# Mutations in an antibody Fv modelled against a SpoVT-AbrB domain

The target was a SpoVT-AbrB domain-containing protein from the DPANN group.

Target sequence: MSYESLESLECLLAISDDKGRVVIPSNIRKPLDIVSGSFVELTYLKVENRNEQAQLLPLKESNHLDTQGRFQTSSNTRKYLGLKKGAYFVAVVKKYV

Starting Fv, each chain numbered sequentially: VH: QVQLQESGPGLVAPSQSLSITCTVSGFSLTSYHVNWVRQPPGKGLEWLGMITNKGKLSYNSALKSRLSISKDNSKSQVFLKMNSLHTDDTARYYCARAKNYRLLYWGQGTTLTVSS VL: DIVLTQSPASLSASVGETVTITCRASGNINLLLAWYQQKQGKSPQLLVYSASRLADGVPSRFSGSGSGTQYSLKINSLQPEDFGSYYCQHYGGSPSTFGGGTKLEIK

Modelled complex:
Amino acid sequence: MSYESLESLECLLAISDDKGRVVIPSNIRKPLDIVSGSFVELTYLKVENRNEQAQLLPLKESNHLDTQGRFQTSSNTRKYLGLKKGAYFVAVVKKYV
Amino acid sequence: QVQLQESGPGLVAPSQSLSITCTVSGFSLTSYHVNWVRQPPGKGLEWLGMITNKGKLSYNSALKSRLSISKDNSKSQVFLKMNSLHTDDTARYYCARAKNYRLLYWGQGTTLTVSS
Amino acid sequence: DIVLTQSPASLSASVGETVTITCRASGNINLLLAWYQQKQGKSPQLLVYSASRLADGVPSRFSGSGSGTQYSLKINSLQPEDFGSYYCQHYGGSPSTFGGGTKLEIK
């Protein structure tokens, strides 16, 4: 089952730093018209290198990108999914207008 | 029911300009992106550019100075123009409708031959 | 711009064999990779998107895999109708790019 809507993209993302931020790659930002400050939803589909905790996927989280175009994941989402710096995950990226 | 059909001049002399029309049916150009792709005889696919549902443009970097894509939403037509043709531009030209940026529906293509 | 290098450029195989075609990207493409099949004289047809998802109506003997810069298309139990050319595509980028193609010939 695909979780993509018409103007969203499934892709591989990573937690890029110790504060749990995700850089949205340019090959996603450009086609989805995503800039700093954009309101973005991630639908988490699959997590790699996670803790051995049970997880409920898909999971959605929305936030405005910061001034450097990064998505701040919540601490609760990271704890639930076992995400730390360098962790890879598959998500659908969608921009709200 | 989704259909795309390319039409073009067939044969054009070097240094002249190309104009190809993609006529679409079964969907609205205000809802979907359209891509242009070409294929020289016996060779691979080369992406040329895209016009989005909202009219934004993206072009192949090597060809950008010679390419122009536009559309007329009310006529369900997308246009590809290319200036300063070379014999290397001989190819089959396709338009294709994207679904999430990959190309699900293709036209049959139209052949352009650039020759004296 | 992302460059996609397909290998092999051509391949001959017998009906019933399993074949694998590879596509290497010049940089991380984050699973934004599609595979297309093109039969002689026909338009390309989408086989795989998101690196591993089969398009509707594509037989399950086709499978895609990979991540980062290395991707593969596998065809199990090759059938006569699988003859043709195969292309990978990095989509979502600006510009989008295709690999150079792999011609699959059935012995």

Every structure and effect reported here came from computational prediction rather than measurement.

## Heavy Ser31 to Arg and Asn53 to His

Heavy Ser31 in CDR-H1 grazed target Leu6, and heavy Asn53 in CDR-H2 grazed target Glu7. This mutant was predicted to bind more tightly than the starting design and became the reference. Arg31 remained marginal, while His53 hydrogen-bonded to Glu7. That bond plausibly helped, although neither mutation was tested alone.

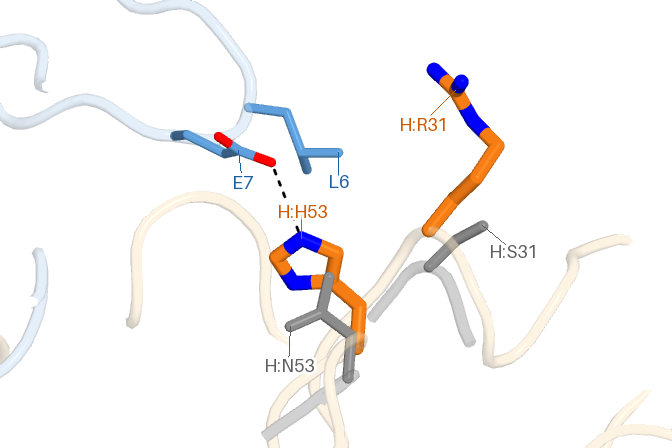
Heavy Asn53 to His and Ser31 to Arg beside target Leu6 and Glu7, with old side chains gray, new ones orange and target residues blue. The close-ups each come from a single predicted structure, whose polar contacts are dashed; a bond that most other predictions lack is treated as absent in the text.

## Light Ser50 to Gly

Light Ser50 in CDR-L2 rested against target Glu10. The mutant's predicted affinity fell sharply, and no reliable complex emerged. Glycine may have removed useful polar contact with the glutamate or loosened the loop.

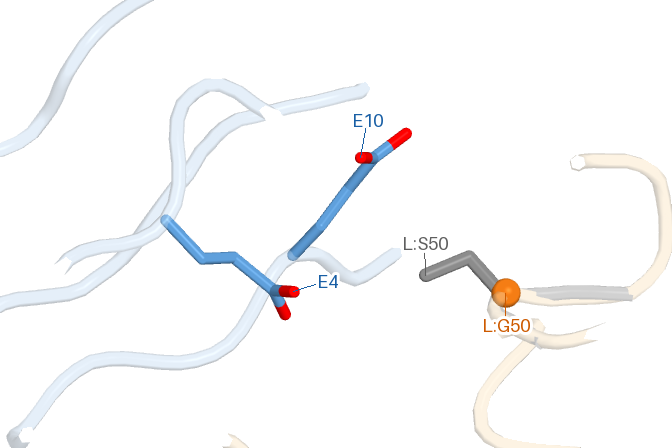
Light Ser50 to Gly, overlaid on the reference pose, with target Glu4 and Glu10.

## Light Tyr49 to Gln and Gly93 to Ser

Light Tyr49, a framework residue, lay against target Ser2, and light Gly93 in CDR-L3 brushed target Asn27. After these mutations, the modelled binder held the target far more loosely than the reference did. Its position was uncertain, so losing the ring could not be distinguished from crowding at the glycine site.

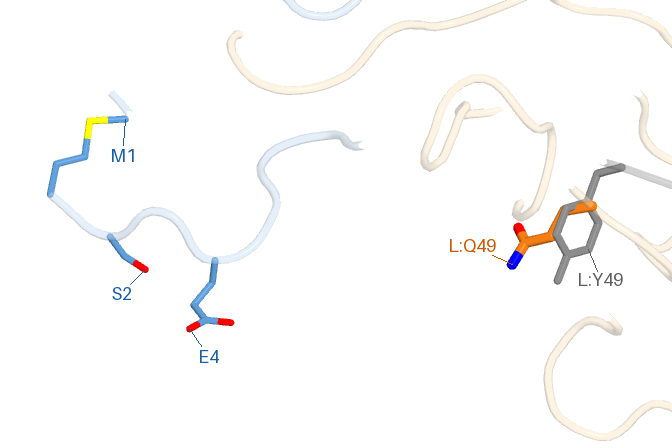
Light Tyr49 to Gln with target Met1, Ser2 and Glu4.

## Light Asn30 to Thr

Light Asn30 in CDR-L1 hydrogen-bonded to target Asn27 and engaged the backbone of target Leu12 through both its main chain and its side chain. The mutant was predicted to bind less tightly than the reference.

Thr30 kept the main-chain pairing and the Asn27 bond but lost the side-chain bond to Leu12, probably because its hydroxyl lacked the amide's reach. Heavy Tyr32 and Asn100 also lost contacts near the target's N-terminus.

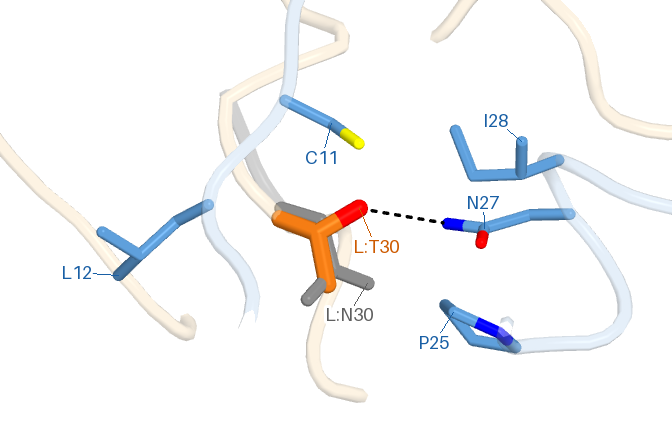
Light Asn30 to Thr with target Cys11, Leu12, Pro25, Asn27 and Ile28.

## Heavy Lys54 to Trp and light Asn30 to Ala

Heavy Lys54 in CDR-H2 had no lasting target contact, whereas light Asn30 bonded to target Leu12 and Asn27. Computed affinity dropped steeply, and the binder could not be placed with confidence. Alanine cannot make side-chain hydrogen bonds, a likely cost, though the bulky tryptophan may have contributed.

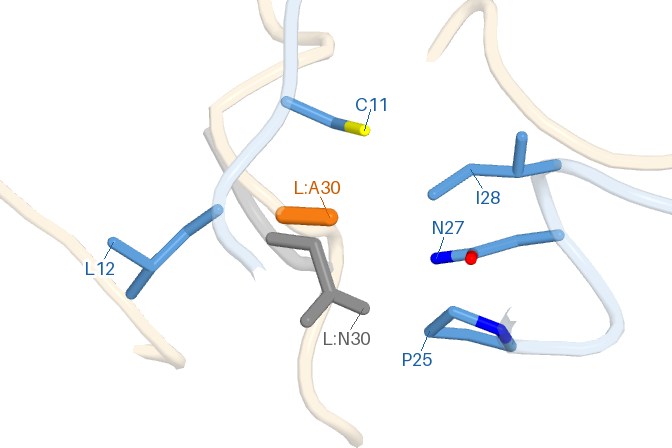
Light Asn30 to Ala, overlaid on the reference pose, with target Cys11, Leu12, Pro25, Asn27 and Ile28.

## Light Leu32 to His, Tyr49 to Phe and Tyr91 to Phe

Light Leu32 in CDR-L1 nestled against target Leu9, Cys11 and Asn27. Light Tyr49 met target Ser2, and light Tyr91 in CDR-L3 met Leu9. With these mutations, the predicted grip was much weaker, with no dependable binding geometry. A polar histidine may have suited this largely nonpolar patch poorly, but the missing tyrosine hydroxyls could also have mattered.

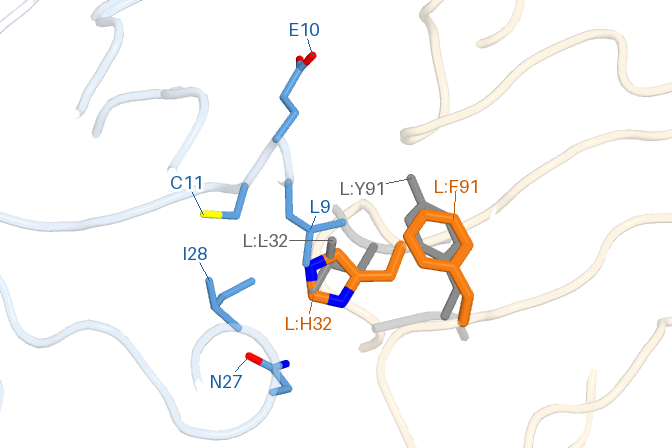
Light Leu32 to His and Tyr91 to Phe with target Leu9, Glu10, Cys11, Asn27 and Ile28.

## Light Asn30 to Trp and Tyr91 to Arg

Light Asn30 bonded to target Leu12 and Asn27, while light Tyr91 leaned on target Leu9. The mutant was expected to bind far less tightly than the reference, and its orientation was unresolved. Replacing a compact amide with a large ring, or putting a charge beside leucine, could each have been responsible.

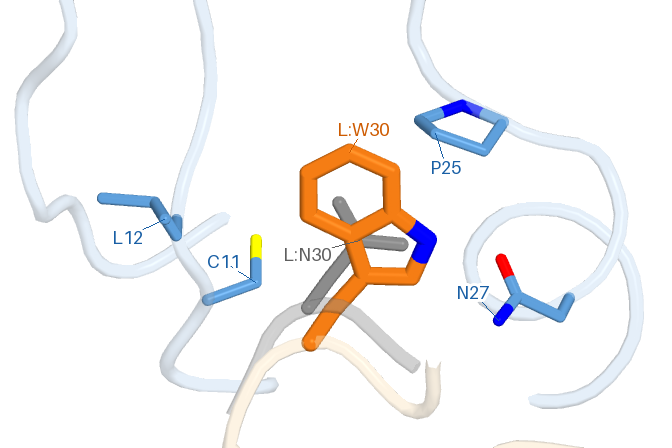
Light Asn30 to Trp with target Cys11, Leu12, Pro25 and Asn27.

## Heavy His53 to Arg and light Gly92 to Val

Heavy His53 hydrogen-bonded to target Glu7, and light Gly92 in CDR-L3 skimmed target Asn27 and Pro31. Predicted affinity decreased greatly, and no trustworthy complex formed. Arginine can pair with glutamate, but it may have been too long here, or the branched valine may have distorted its loop.

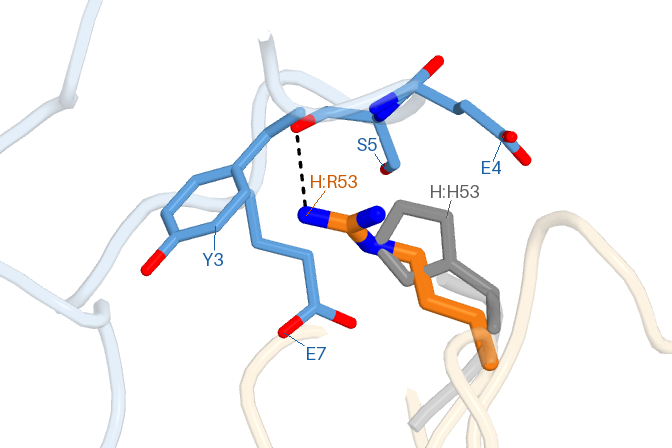
Heavy His53 to Arg with target Tyr3, Glu4, Ser5 and Glu7.

## Light Asn30 to Trp, Tyr91 to Phe and Gly93 to His

On the light chain, Asn30 bonded to target Leu12 and Asn27, Tyr91 touched target Leu9, and Gly93 lay just within reach of Asn27. After these mutations, the modelled hold was far looser and the placement unreliable. The result fitted a preference for asparagine at position 30, without excluding harm from the CDR-L3 mutations.

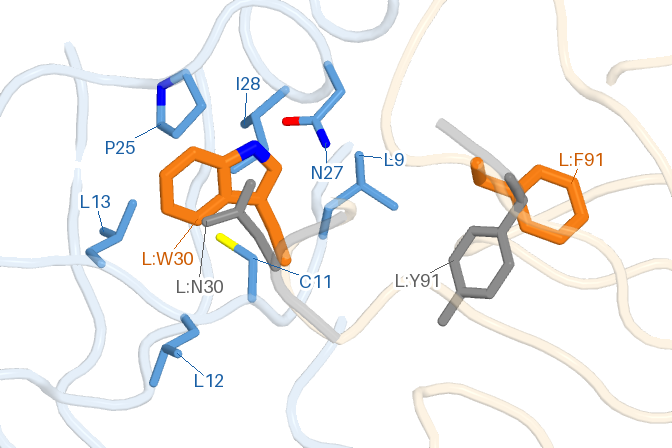
Light Asn30 to Trp and Tyr91 to Phe, overlaid on the reference pose, with target Leu9, Cys11, Leu12, Leu13, Pro25, Asn27 and Ile28.

## Heavy His53 to Lys, Lys54 to Glu and Arg102 to Tyr

On the heavy chain, His53 bonded to target Glu7, Lys54 had no regular partner, and Arg102 in CDR-H3 formed a salt bridge with target Glu4. This mutant was predicted to bind much less tightly than the reference.

Lys53 made a salt bridge with Glu7, but Glu54 brought a like charge close to that same residue, and Tyr102 made no steady contact. Heavy His33 and Tyr101 gained contact with Glu7, while heavy Tyr32 and Asn100 lost contacts. Repulsion and the lost Glu4 bridge may have outweighed the gains.

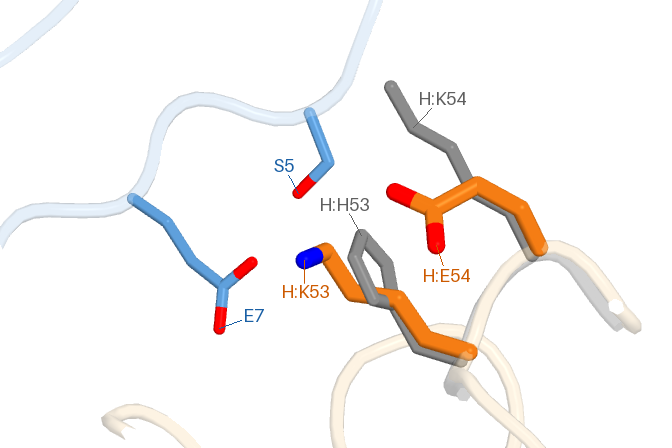
Heavy His53 to Lys and Lys54 to Glu with target Ser5 and Glu7, the reference overlaid on the mutant's pose.

## Light Ser50 to His

Light Ser50 sat against target Glu10. The mutant's computed affinity declined steeply, leaving no credible docking arrangement. Since both glycine and histidine fared badly, the site appeared to favor a small polar side chain.

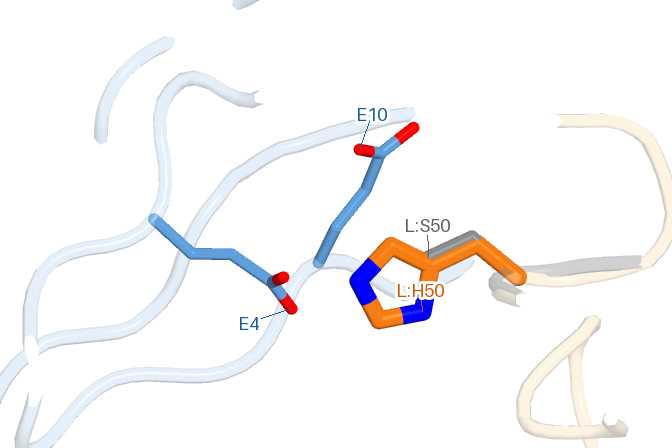
Light Ser50 to His, overlaid on the reference pose, with target Glu4 and Glu10.

## Heavy Arg31 to Asp and Tyr32 to Arg, and light Leu54 to Arg

In CDR-H1, heavy Arg31 grazed target Leu6 and heavy Tyr32 pressed against it. Light Leu54 in CDR-L2 had no stable target contact. After these mutations, the binder was predicted to hold on more loosely than the reference.

Arg32 only brushed Leu6, Asp31 brushed Leu6 and Glu7, and light Arg54 found no partner. Heavy Asn100 shifted toward target Glu7 and Ser8, heavy His33 met Glu7, and heavy Arg102 lost its Glu4 bridge. Poorer packing and an acid near Glu7 were possible causes.

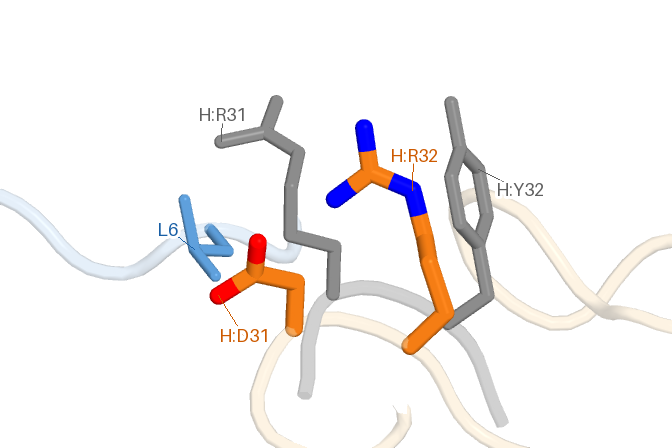
Heavy Arg31 to Asp and Tyr32 to Arg with target Leu6.

## Light Ser52 to Phe

Light Ser52 in CDR-L2 made no persistent contact with the target. The mutant was predicted to bind more tightly and became the reference.

Phe52 lay against target Glu10 and Val90, and light Ser50 gained a hydrogen bond to Glu10. Heavy Asn100 exchanged target Glu4 and Ser5 for Glu7 and Ser8, and heavy Tyr32 left Leu6. The ring probably helped by covering strand surface that serine could not reach.

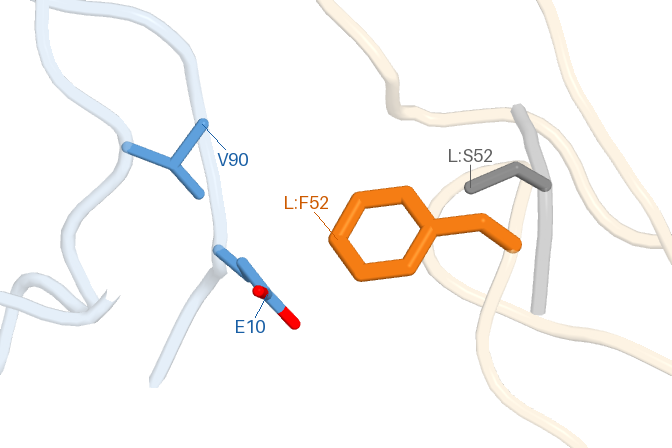
Light Ser52 to Phe with target Glu10 and Val90.

## Heavy Tyr101 to Leu, and light Ile29 to Arg and Tyr91 to Phe

Heavy Tyr101 in CDR-H3 rested on target Pro31 and hydrogen-bonded to its backbone. Light Ile29 in CDR-L1 grazed target Asn27, and light Tyr91 touched target Leu9. Predicted affinity fell a long way, and the complex was poorly defined. Loss of the ring at heavy 101 or disturbance of the light-chain loops could have explained this.

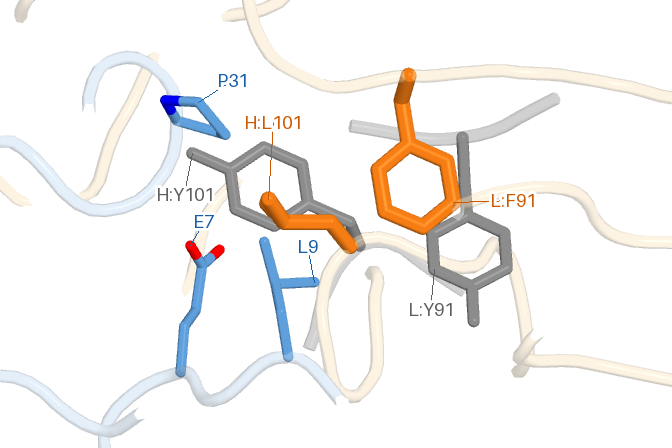
Heavy Tyr101 to Leu and light Tyr91 to Phe with target Glu7, Leu9 and Pro31.

## Heavy Tyr101 to Phe

Heavy Tyr101 contacted target Pro31 through packing and a hydrogen bond to its backbone. After this mutation, the modelled binder held the target far more loosely than the reference did.

Phe101 contacted target Glu7, Leu9, Pro31 and Leu32, but the hydrogen bond was gone. Light Asn30 gained main-chain pairing with target Leu12, and light Leu32 traded target Ile28 for Asn27. The missing hydroxyl may have mattered in this setting, but the contacts did not explain so large a loss.

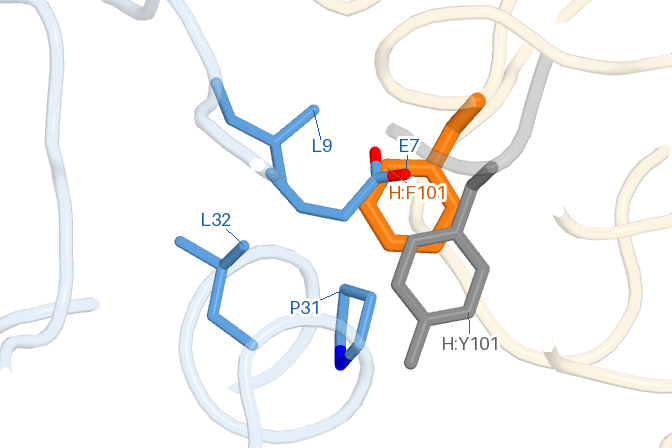
Heavy Tyr101 to Phe with target Glu7, Leu9, Pro31 and Leu32.

## Heavy Tyr101 to Phe and Arg102 to Tyr, and light Leu32 to Val

Heavy Tyr101 bonded to target Pro31, heavy Arg102 by now only grazed target Ser8, and light Leu32 lay against target Leu9 and Ile28. This mutant was predicted to bind more tightly and became the reference.

Phe101 made the same contacts as it had alone, Tyr102 had no steady partner, and Val32 lightly touched target Leu9, Glu10, Cys11, Asn27 and Ile28. Heavy Asn100 gained a hydrogen bond to Ser8, light Ile29 gained one to Asn27, and heavy Lys56 settled against target Asp33, while light Leu31 left Cys11. Because Phe101 alone had fared badly, one or both companions apparently changed the fit, perhaps by letting the loops seat more closely.

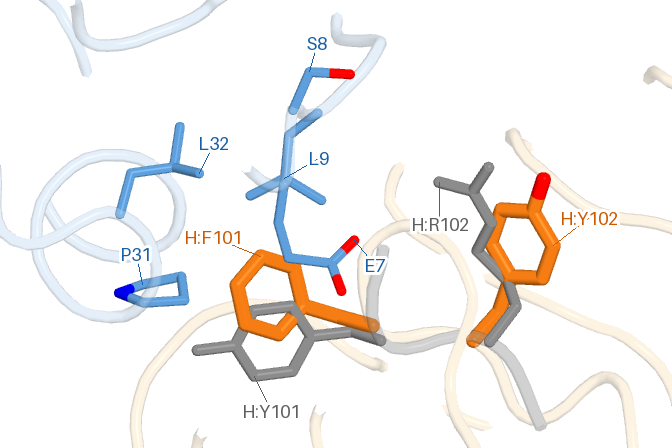
Heavy Tyr101 to Phe and Arg102 to Tyr with target Glu7, Ser8, Leu9, Pro31 and Leu32.

## Heavy Leu104 to Ala and light Ser94 to Asp

Neither heavy Leu104 in CDR-H3 nor light Ser94 in CDR-L3 touched the target consistently. Predicted affinity was about the same, and the reference was kept. Ala104 remained unengaged and Asp94 only brushed target Lys30, apparently too fleetingly for the opposite charges to help.

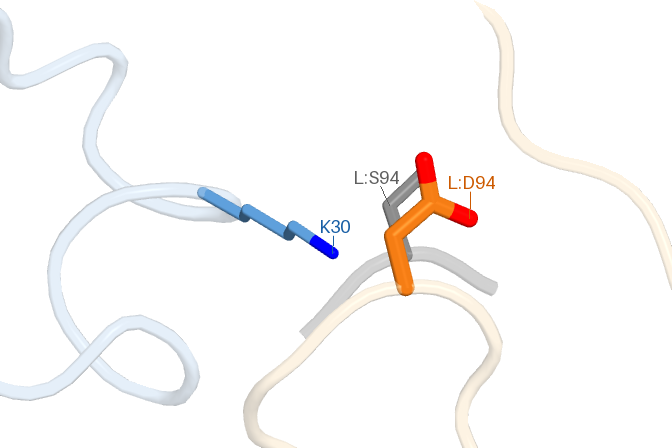
Light Ser94 to Asp with target Lys30.

## Heavy Lys54 to Ser and light Ser94 to Thr

Heavy Lys54 and light Ser94 both lacked steady target contacts. After these mutations, the modelled binder held on about as tightly as the reference, which again stood. Ser54 found no partner and Thr94 just reached target Lys30, suggesting that both positions were peripheral.

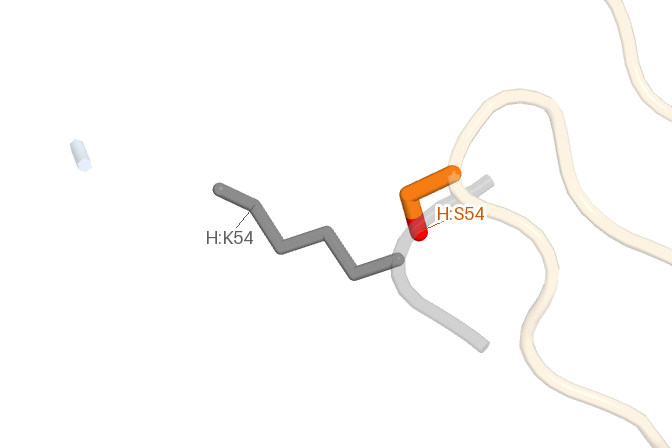
Heavy Lys54 to Ser, with no target residue close enough to be drawn.

## What the predictions favored

The best design carried heavy Ser31 to Arg, Asn53 to His, Tyr101 to Phe and Arg102 to Tyr, with light Leu32 to Val and Ser52 to Phe. It was predicted to bind far more tightly than the starting Fv, through a confidently modelled interface.

Final sequence: VH: QVQLQESGPGLVAPSQSLSITCTVSGFSLTRYHVNWVRQPPGKGLEWLGMITHKGKLSYNSALKSRLSISKDNSKSQVFLKMNSLHTDDTARYYCARAKNFYLLYWGQGTTLTVSS VL: DIVLTQSPASLSASVGETVTITCRASGNINLVLAWYQQKQGKSPQLLVYSAFRLADGVPSRFSGSGSGTQYSLKINSLQPEDFGSYYCQHYGGSPSTFGGGTKLEIK

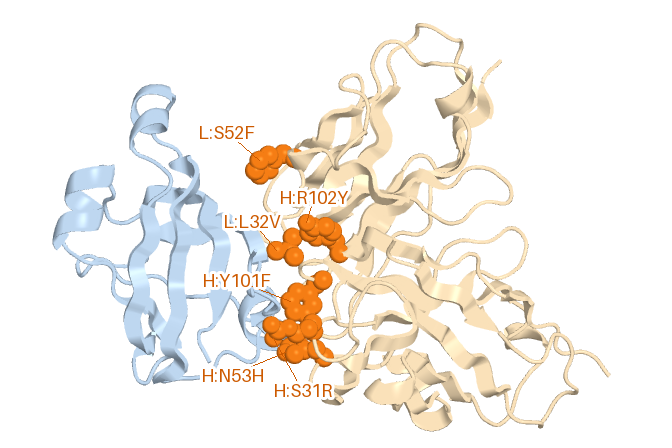
The final complex, with the target pale blue, the binder pale orange and side chains that differ from the start as orange spheres.

The predictions favored aromatic residues at the nonpolar center: heavy Phe101 against target Leu9, Pro31 and Leu32, and light Tyr91 against Leu9. Phe101 was favored only alongside heavy Tyr102 and light Val32.

Around this center, light Asn30 bonded to the backbone of target Leu12, with light Leu31 supplying nonpolar contact. The main chains of light Ile29 and Gly93 bonded to target Asn27, which light His90 also touched. Heavy Asn100 bonded to target Glu7 and Ser8, and heavy His33 rested on Glu7. The target's acids suited polar or basic partners: light Ser50 and Arg53 at Glu10, and heavy Lys56 at Asp33. Heavy His53 and light Phe52 arrived with predicted gains, although their direct contacts were not among the firm ones in the final model.

The predictions argued most directly against replacing light Ser50 or Asn30. Less certainly, because those mutations came in groups, they disfavored acids near target Glu7, replacing light Tyr49 or Tyr91, enlarging light Gly92 or Gly93, and putting histidine at light position 32.